Student: The target is the MGS-like domain of the carbamoyl phosphate synthase large chain from Pseudomonas putida.

Target sequence: EVLPTGGTAFISVRDDDKPQVAGVARDLIALGFEVVATAGTAKVIEAAGLKVRRVNKVTEGRPHVVDMIKNDEVSLIINTTEGRQSIADSYSIRRNALQHKIYCTTTIAAGEAICEALKFGPEKTVRRLQDLHAGLKA

Starting nanobody sequence: QVQLQESGGGLVQAGGSLRLSCTTSGFTLPIYKISWFRQAPGEEREFVGRIIAVNDGTRYADSVKGRFTISRDNAKNTFYLQMNSLKTEDTAVYYCAALLRGESPTYWGQGTQVTVSS

Folding the sequences together gives this model.
Amino acid sequence: EVLPTGGTAFISVRDDDKPQVAGVARDLIALGFEVVATAGTAKVIEAAGLKVRRVNKVTEGRPHVVDMIKNDEVSLIINTTEGRQSIADSYSIRRNALQHKIYCTTTIAAGEAICEALKFGPEKTVRRLQDLHAGLKA
Amino acid sequence: QVQLQESGGGLVQAGGSLRLSCTTSGFTLPIYKISWFRQAPGEEREFVGRIIAVNDGTRYADSVKGRFTISRDNAKNTFYLQMNSLKTEDTAVYYCAALLRGESPTYWGQGTQVTVSS
């Protein structure tokens, strides 16, 4: 529930969200996170010239992202993948994030909002989110 | 320079108790999280529990839940792992690890041996 302020961020996004993922990764790196991602997402981040470590999906064999979650190696999860073939992986990631109380979001827009919130600190974070909500009426 | 030093390890009989300490020094940034891990010979390192510094929120692995407690003494820059009802399966080298705000690397202590005899 507390927003993480450092450590490792895991990112795995659906194809529709890939245009925004490099910006999110860039922001997280500037905020002091290491970024890890599954292969498809990592390719996009790498293409933007950003440092990312690749991590296996559950179905690709160990060591994989659920191992990292269980071992307290992940502070933040941005996981927007869905669909029939990815349901088992996404469900496993989200269930383990809940069990291990790891901050997890499922939309790229929420990932962008987290980055904005972290740029301004706890007190300014609340005001910034309120300002963004007000601006959405435009 | 950042240092973590574990202490309090030793030999203890099954059913007994032991308190480990993790003393922190040299940190130029606030601590976000302190975690405890353990590693038995021939095994992968295993998460034991962690405490979030801002609210003292704790989480424990299922294997130790109810028996182990993490606490802190800010005046001494020390975090504790209280281990009760010890089992032979708890035998391992125990490590504390720190994650600082605004950083990605985890800082590790050198470890302290805990041996639980039957």
């Amino acid at each position: 529930e507390v927003l993480p302020t450092g450590g490792t961020a895991f990112i795995s996004v659906r194809d529709d969200d890939k245009p925004q993922v490099a910006g999110v990764a860039r922001d997280l790196i500037a905020l002091g996170f290491e970024v890890v991602a599954t292969a498809g997402t990592a390719k996009v981040i790498e293409a933007a010239g950003l440092k990312v470590r690749r991590v296996n999906k559950v179905t690709e064999g160990r060591p994989h992202v659920v191992d990292m979650i269980k071992n307290d190696e992940v502070s933040l999860i941005i996981n927007t993948t869905e669909g029939r073939q990815s349901i088992a992986d996404s469900y496993s990631i989200r269930r383990n994030a809940l069990q291990h109380k790891i901050y997890c979001t499922t939309t790229i827009a929420a990932g962008e909002a987290i980055c904005e919130a972290l740029k301004f600190g706890p007190e300014k974070t609340v005001r910034r989110l309120q300002d963004l909500h007000a601006g959405l009426k435009a | 320079q950042v240092q973590l030093q574990e202490s309090g390890g030793g030999l203890v009989q099954a059913g007994g108790s032991l308190r480990l300490s993790c003393t922190t020094s040299g940190f130029t940034l606030p601590i976000y999280k302190i975690s405890w891990f353990r590693q038995a010979p021939g095994e992968e390192r295993e998460f034991v529990g962690r405490i979030i510094a801002v609210n003292d929120g704790t989480r424990y692995a299922d294997s130790v839940k109810g028996r182990f407690t993490i606490s802190r003494d800010n005046a001494k820059n020390t975090f504790y792992l209280q281990m009760n009802s010890l089992k032979t399966e708890d035998t391992a080298v125990y490590y504390c690890a720190a994650l600082l705000r605004g950083e990605s690397p985890t800082y590790w202590g050198q470890g302290t041996q805990v041996t639980v005899s039957s």

All structures and binding effects here are computed predictions, untested by experiment.

Does the binder's L99R mutant bind less well than the starting design, our first reference?

Tutor: L99, in CDR3, rests against target G6 and G7. Yes, the mutant is predicted to bind far less well. It has no reliable placement on the target. Glycines expose bare backbone, which probably suits a compact hydrophobic side chain better than a long, charged one.

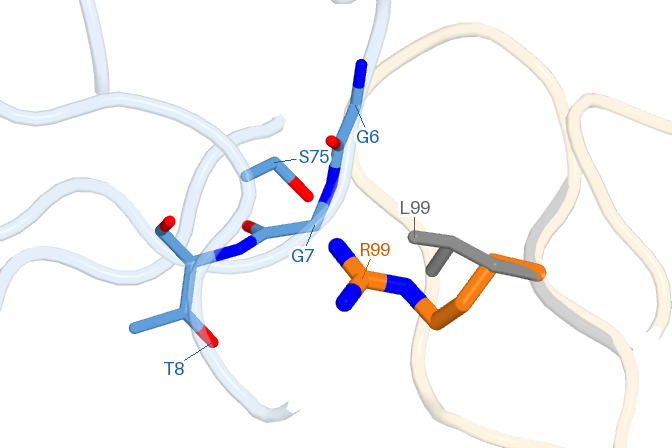
L99R overlaid on the reference pose, with the old side chain gray, the new one orange, and target G6, G7, T8 and S75 blue. Here and below, any dashes link polar atoms that lie close in one sampled model; the discussion ignores those that don't recur across predictions.

Student: Is L99R together with L100F likely to gain or lose affinity?

Tutor: Binder L100, next along CDR3, only grazes target G6. The pair is predicted to lose a great deal, again without a convincing bound arrangement. L99R is damaging alone, so we learn only that L100F does not rescue it.

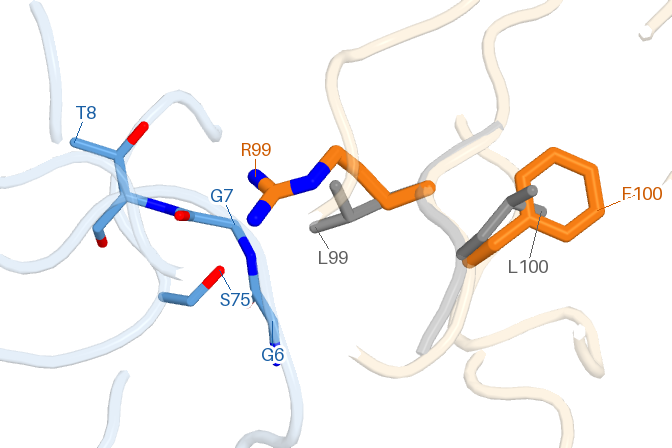
L99R and L100F overlaid on the reference pose near target G6, G7, T8 and S75.

Student: Does L99F raise, lower or preserve binding?

Tutor: This puts an aromatic ring where leucine meets the two target glycines. It sharply lowers predicted binding and leaves the placement uncertain. With both arginine and phenylalanine faring badly, leucine's size and shape seem to matter beyond its hydrophobicity.

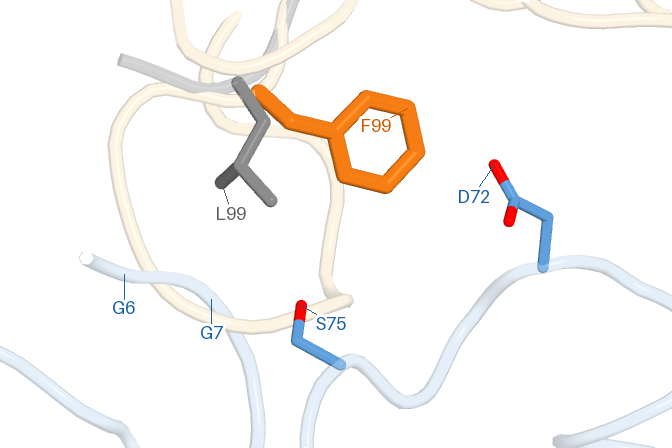
L99F overlaid on the reference pose near target G6, G7, D72 and S75.

Student: Could you say whether G102F is a favourable substitution?

Tutor: G102, in CDR3, makes a backbone-to-backbone hydrogen bond with target T5. Yes, the prediction is favourable. F102 keeps that bond and lays its ring against target T5 and T125, probably burying surface that glycine cannot cover. This mutant becomes the reference.

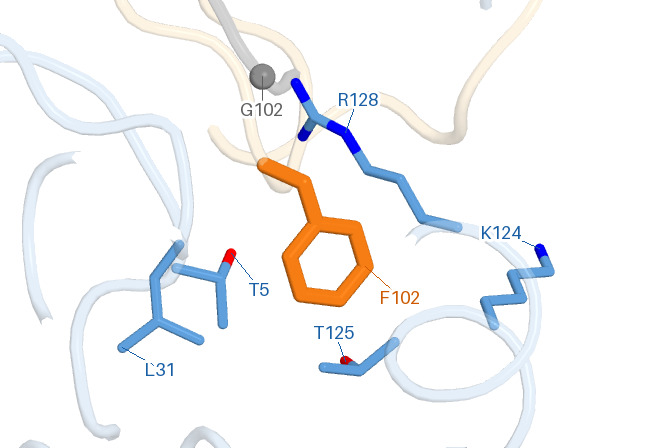
G102F with target T5, L31, K124, T125 and R128.

Student: Does a mutant with R101E and F102N bind less well than that reference?

Tutor: Binder R101 leans on target T5, beside the ring contacts of F102. Yes, it is expected to bind far less well, and no dependable complex emerges. Reversing a charge or removing the ring could each hurt, and this pair cannot separate them.

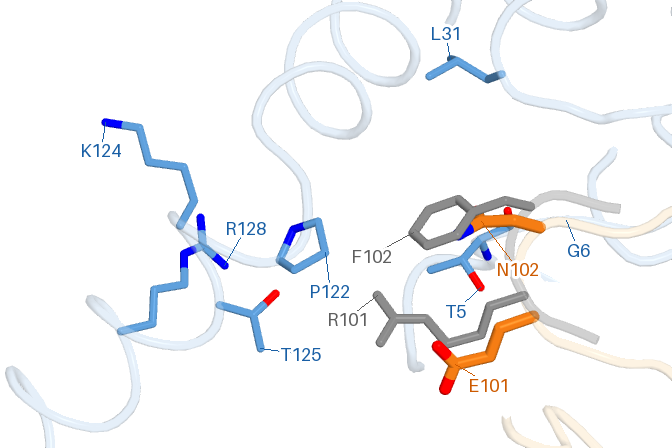
R101E and F102N with target residues including T5, G6, P122 and T125.

Student: Are T58I and R101K together likely to gain or lose affinity?

Tutor: T58, in CDR2, brushes target K101, while binder R101 lies against target T5. Likely neither; predicted affinity holds about level, and the reference stays. I58 makes no lasting contact, and the new lysine still meets T5, suggesting that one long, positive side chain can stand in for another.

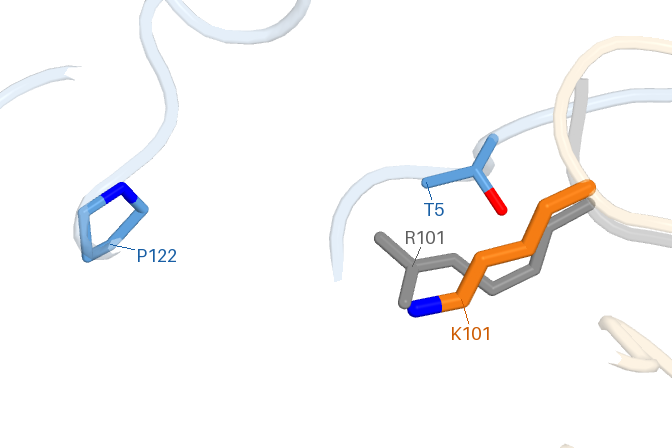
The binder's R101K with target T5 and P122.

Student: Does R101N raise, lower or preserve binding?

Tutor: The arginine against target T5 becomes a short, neutral amide. That greatly lowers predicted binding, with no trustworthy pose to inspect. Lost reach or charge may matter in this version of the loop, but the contacts cannot confirm it.

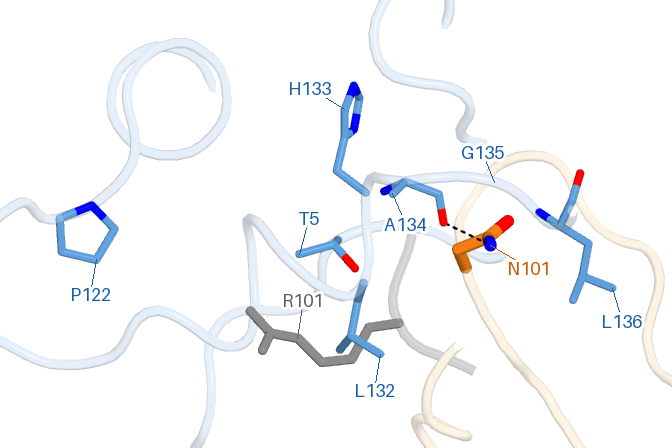
R101N with target T5, P122 and L132 through L136.

Student: Is R50H a favourable change?

Tutor: R50, in CDR2, hydrogen-bonds to the backbone of target K101. No, it is predicted to be strongly unfavourable, and the binder's position becomes unclear. Histidine is shorter and mostly uncharged, so it plausibly cannot supply that bond.

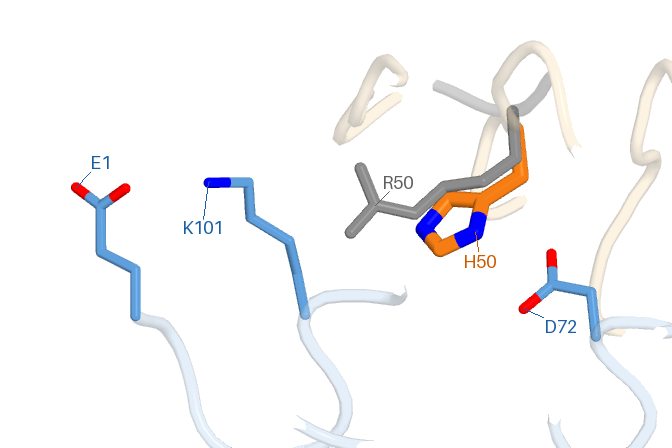
R50H with target E1, D72 and K101.

Student: Does the T106R mutant bind less well than the reference?

Tutor: T106, in CDR3, has no consistent contact with the target. No, the mutant is predicted to bind better. R106 lies against target D72, forms a salt bridge with it and hydrogen-bonds to its backbone. Arginine's length and charge probably let it join binder K33 and S35 around this acid. The reference now carries G102F and T106R.

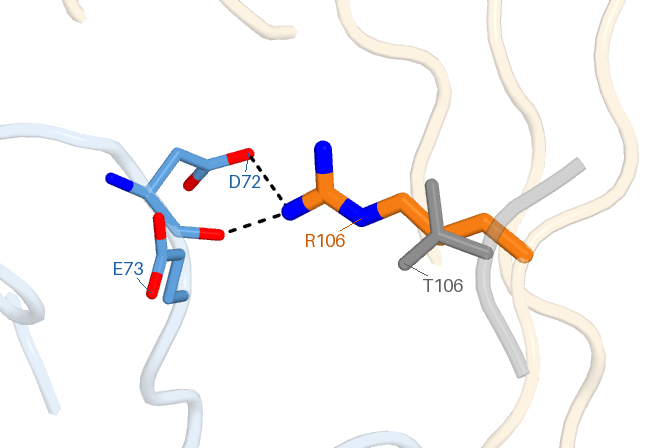
T106R with target D72 and E73.

Student: Is E103D with R106I likely to gain or lose affinity?

Tutor: The backbone of E103, in CDR3, pairs with that of target G7, and binder R106 holds target D72. The mutant is predicted to lose heavily and settles into no clear pose. Isoleucine cannot form the salt bridge, though the shorter aspartate might also disturb the loop.

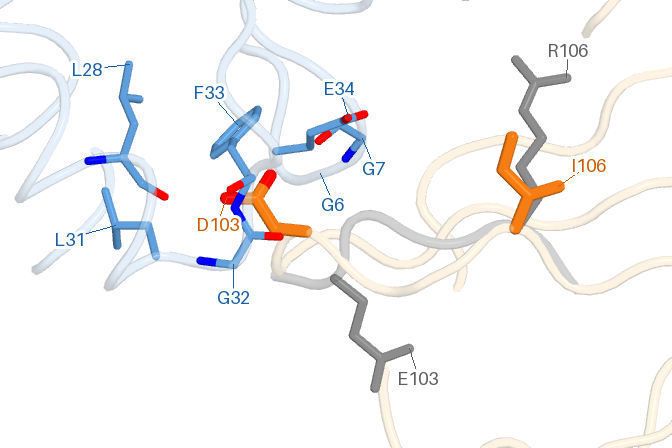
E103D and R106I overlaid on the reference pose, with target residues including G6, G7, F33 and E34.

Student: Does R101D raise, lower or preserve binding?

Tutor: Here a short acid replaces the arginine beside target T5. It lowers predicted binding severely, leaving no credible placement. Both mutants with an acid at binder position 101 fare badly, so negative charge may be unwelcome, although the loss with neutral asparagine suggests that is not the whole explanation.

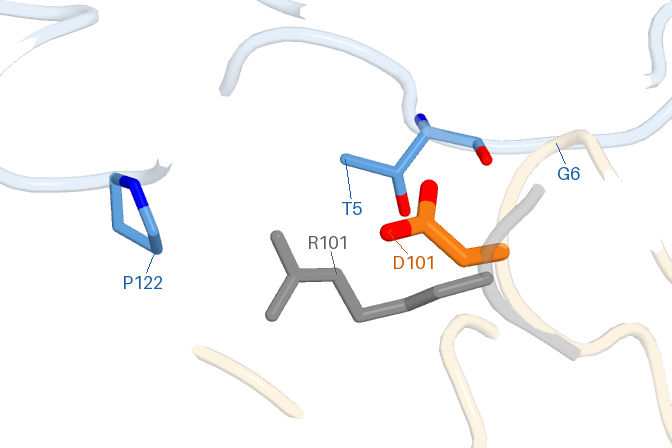
R101D overlaid on the reference pose near target T5, G6 and P122.

Student: Could you say whether K33V is favourable?

Tutor: K33, in CDR1, forms a salt bridge with target D72. No, the prediction is very unfavourable, and the bound arrangement is unresolved. Valine has neither the charge nor the reach for that bridge, and binder R106 apparently cannot compensate.

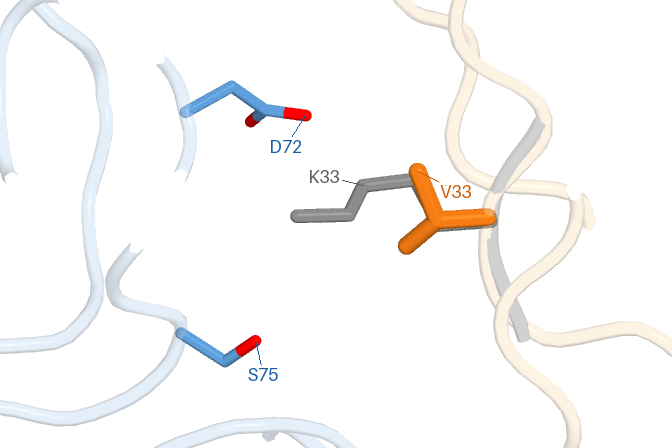
K33V overlaid on the reference pose near target D72 and S75.

Student: Does the Y32S mutant bind less well than the reference?

Tutor: Y32, in CDR1, covers target P4 and G6. Yes, less well in the prediction, though the drop is smaller than with K33V. S32 merely skims target T5. Aromatic rings stack well on proline, and losing that broad contact is the likely cost.

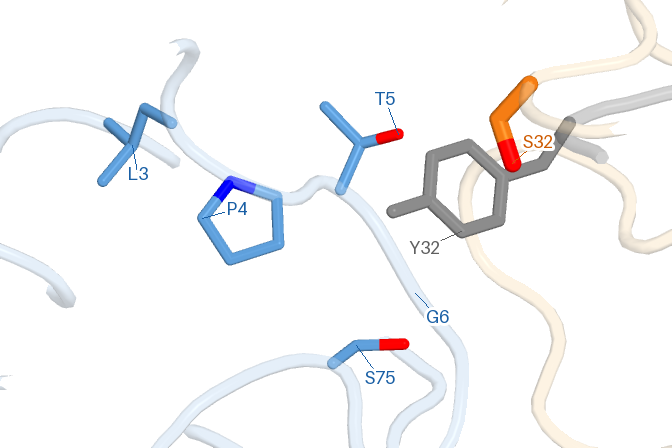
Y32S with target L3, P4, T5, G6 and S75.

Student: Is N55L with R106N likely to gain or lose affinity?

Tutor: N55, in CDR2, touches target V2, and binder R106 bridges to target D72. The pair is expected to lose much affinity. L55 still meets V2, but neighbouring binder V54 no longer does, and N106 has no stable target contact. Losing the bridge is a plausible cause, though the change around V2 may contribute.

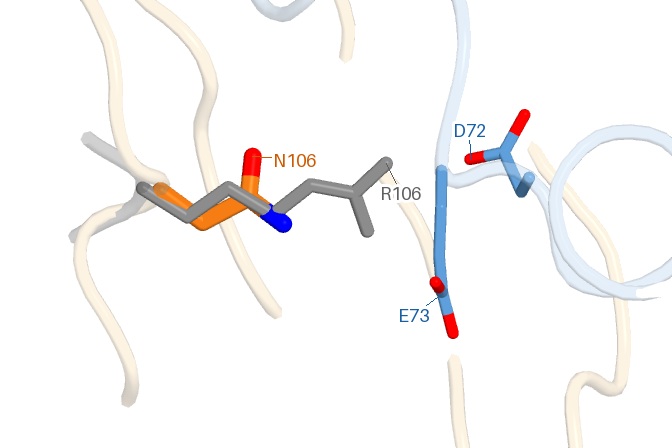
R106N with target D72 and E73.

Student: Does R101N combined with P105R raise, lower or preserve binding?

Tutor: Binder R101 sits against target T5, while P105, also in CDR3, makes no persistent contact. The pair raises predicted binding and becomes the reference. N101 both touches and hydrogen-bonds to T5. R105 finds no steady partner, and binder R106 loses its close packing with target D72 while keeping the salt bridge and hydrogen bond.

R101N is very harmful with only G102F present, so context evidently matters. Replacing proline may let the loop position the asparagine, but T106R is also present now, and the contacts do not settle which change explains the difference.

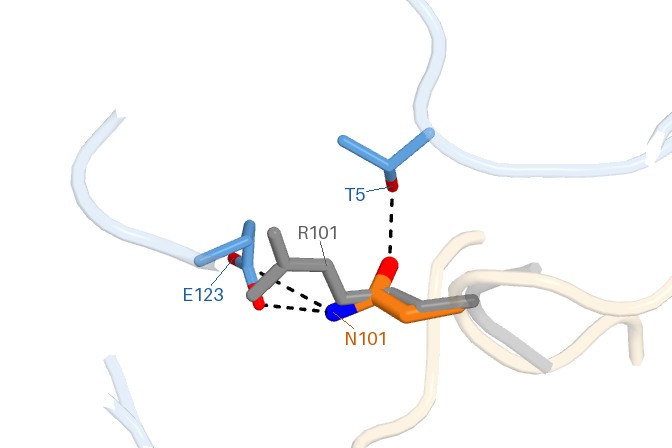
R101N with target T5 and E123, the previous binder overlaid on the new pose.

Student: Which design is best overall?

Tutor: The one carrying R101N, F102 from G102F, P105R and T106R. It is predicted to bind far better than the start, with a confidently modelled interface.

Final sequence: QVQLQESGGGLVQAGGSLRLSCTTSGFTLPIYKISWFRQAPGEEREFVGRIIAVNDGTRYADSVKGRFTISRDNAKNTFYLQMNSLKTEDTAVYYCAALLNFESRRYWGQGTQVTVSS

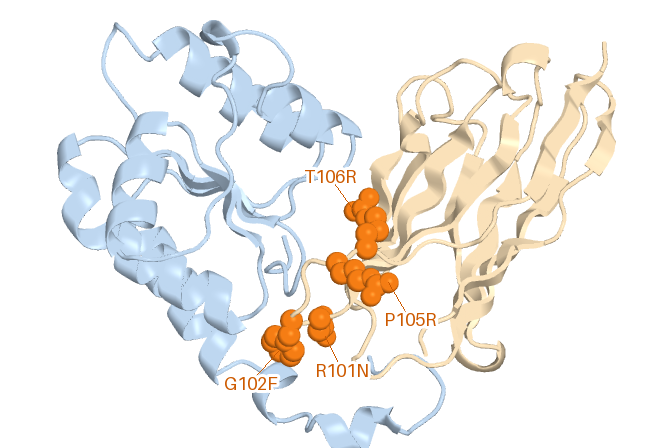
The final complex, with the target pale blue, the binder pale orange and side chains that differ from the start as orange spheres.

Student: What does this target want from a binder?

Tutor: The predictions favour positive charges and hydrogen-bond donors around target D72. In the final model, binder K33, R59 and R106 form salt bridges with it, S35 adds a hydrogen bond, and framework F47 rests against it and target N71. Nearby, binder R50 reaches the backbone of target K101, and binder R59 also engages target H100.

They also favour a close fit along the target's N-terminal stretch: aromatic Y32 over target P4 and G6, leucine at binder position 99 against target G7, and binder V54 and N55 beside target V2. The backbones of CDR3 residues 102, 103 and 104 hydrogen-bond to target T5, G7 and G32, respectively. Phenylalanine is preferred to glycine at 102, although its ring contacts do not persist in the final model. Binder position 101 suits arginine and apparently lysine, while asparagine is favoured only alongside R105 and R106.

The predictions argue against arginine or phenylalanine at binder position 99, acids at 101, shrinking Y32 to serine, and trading K33, R50 or probably R106 for shorter, uncharged side chains.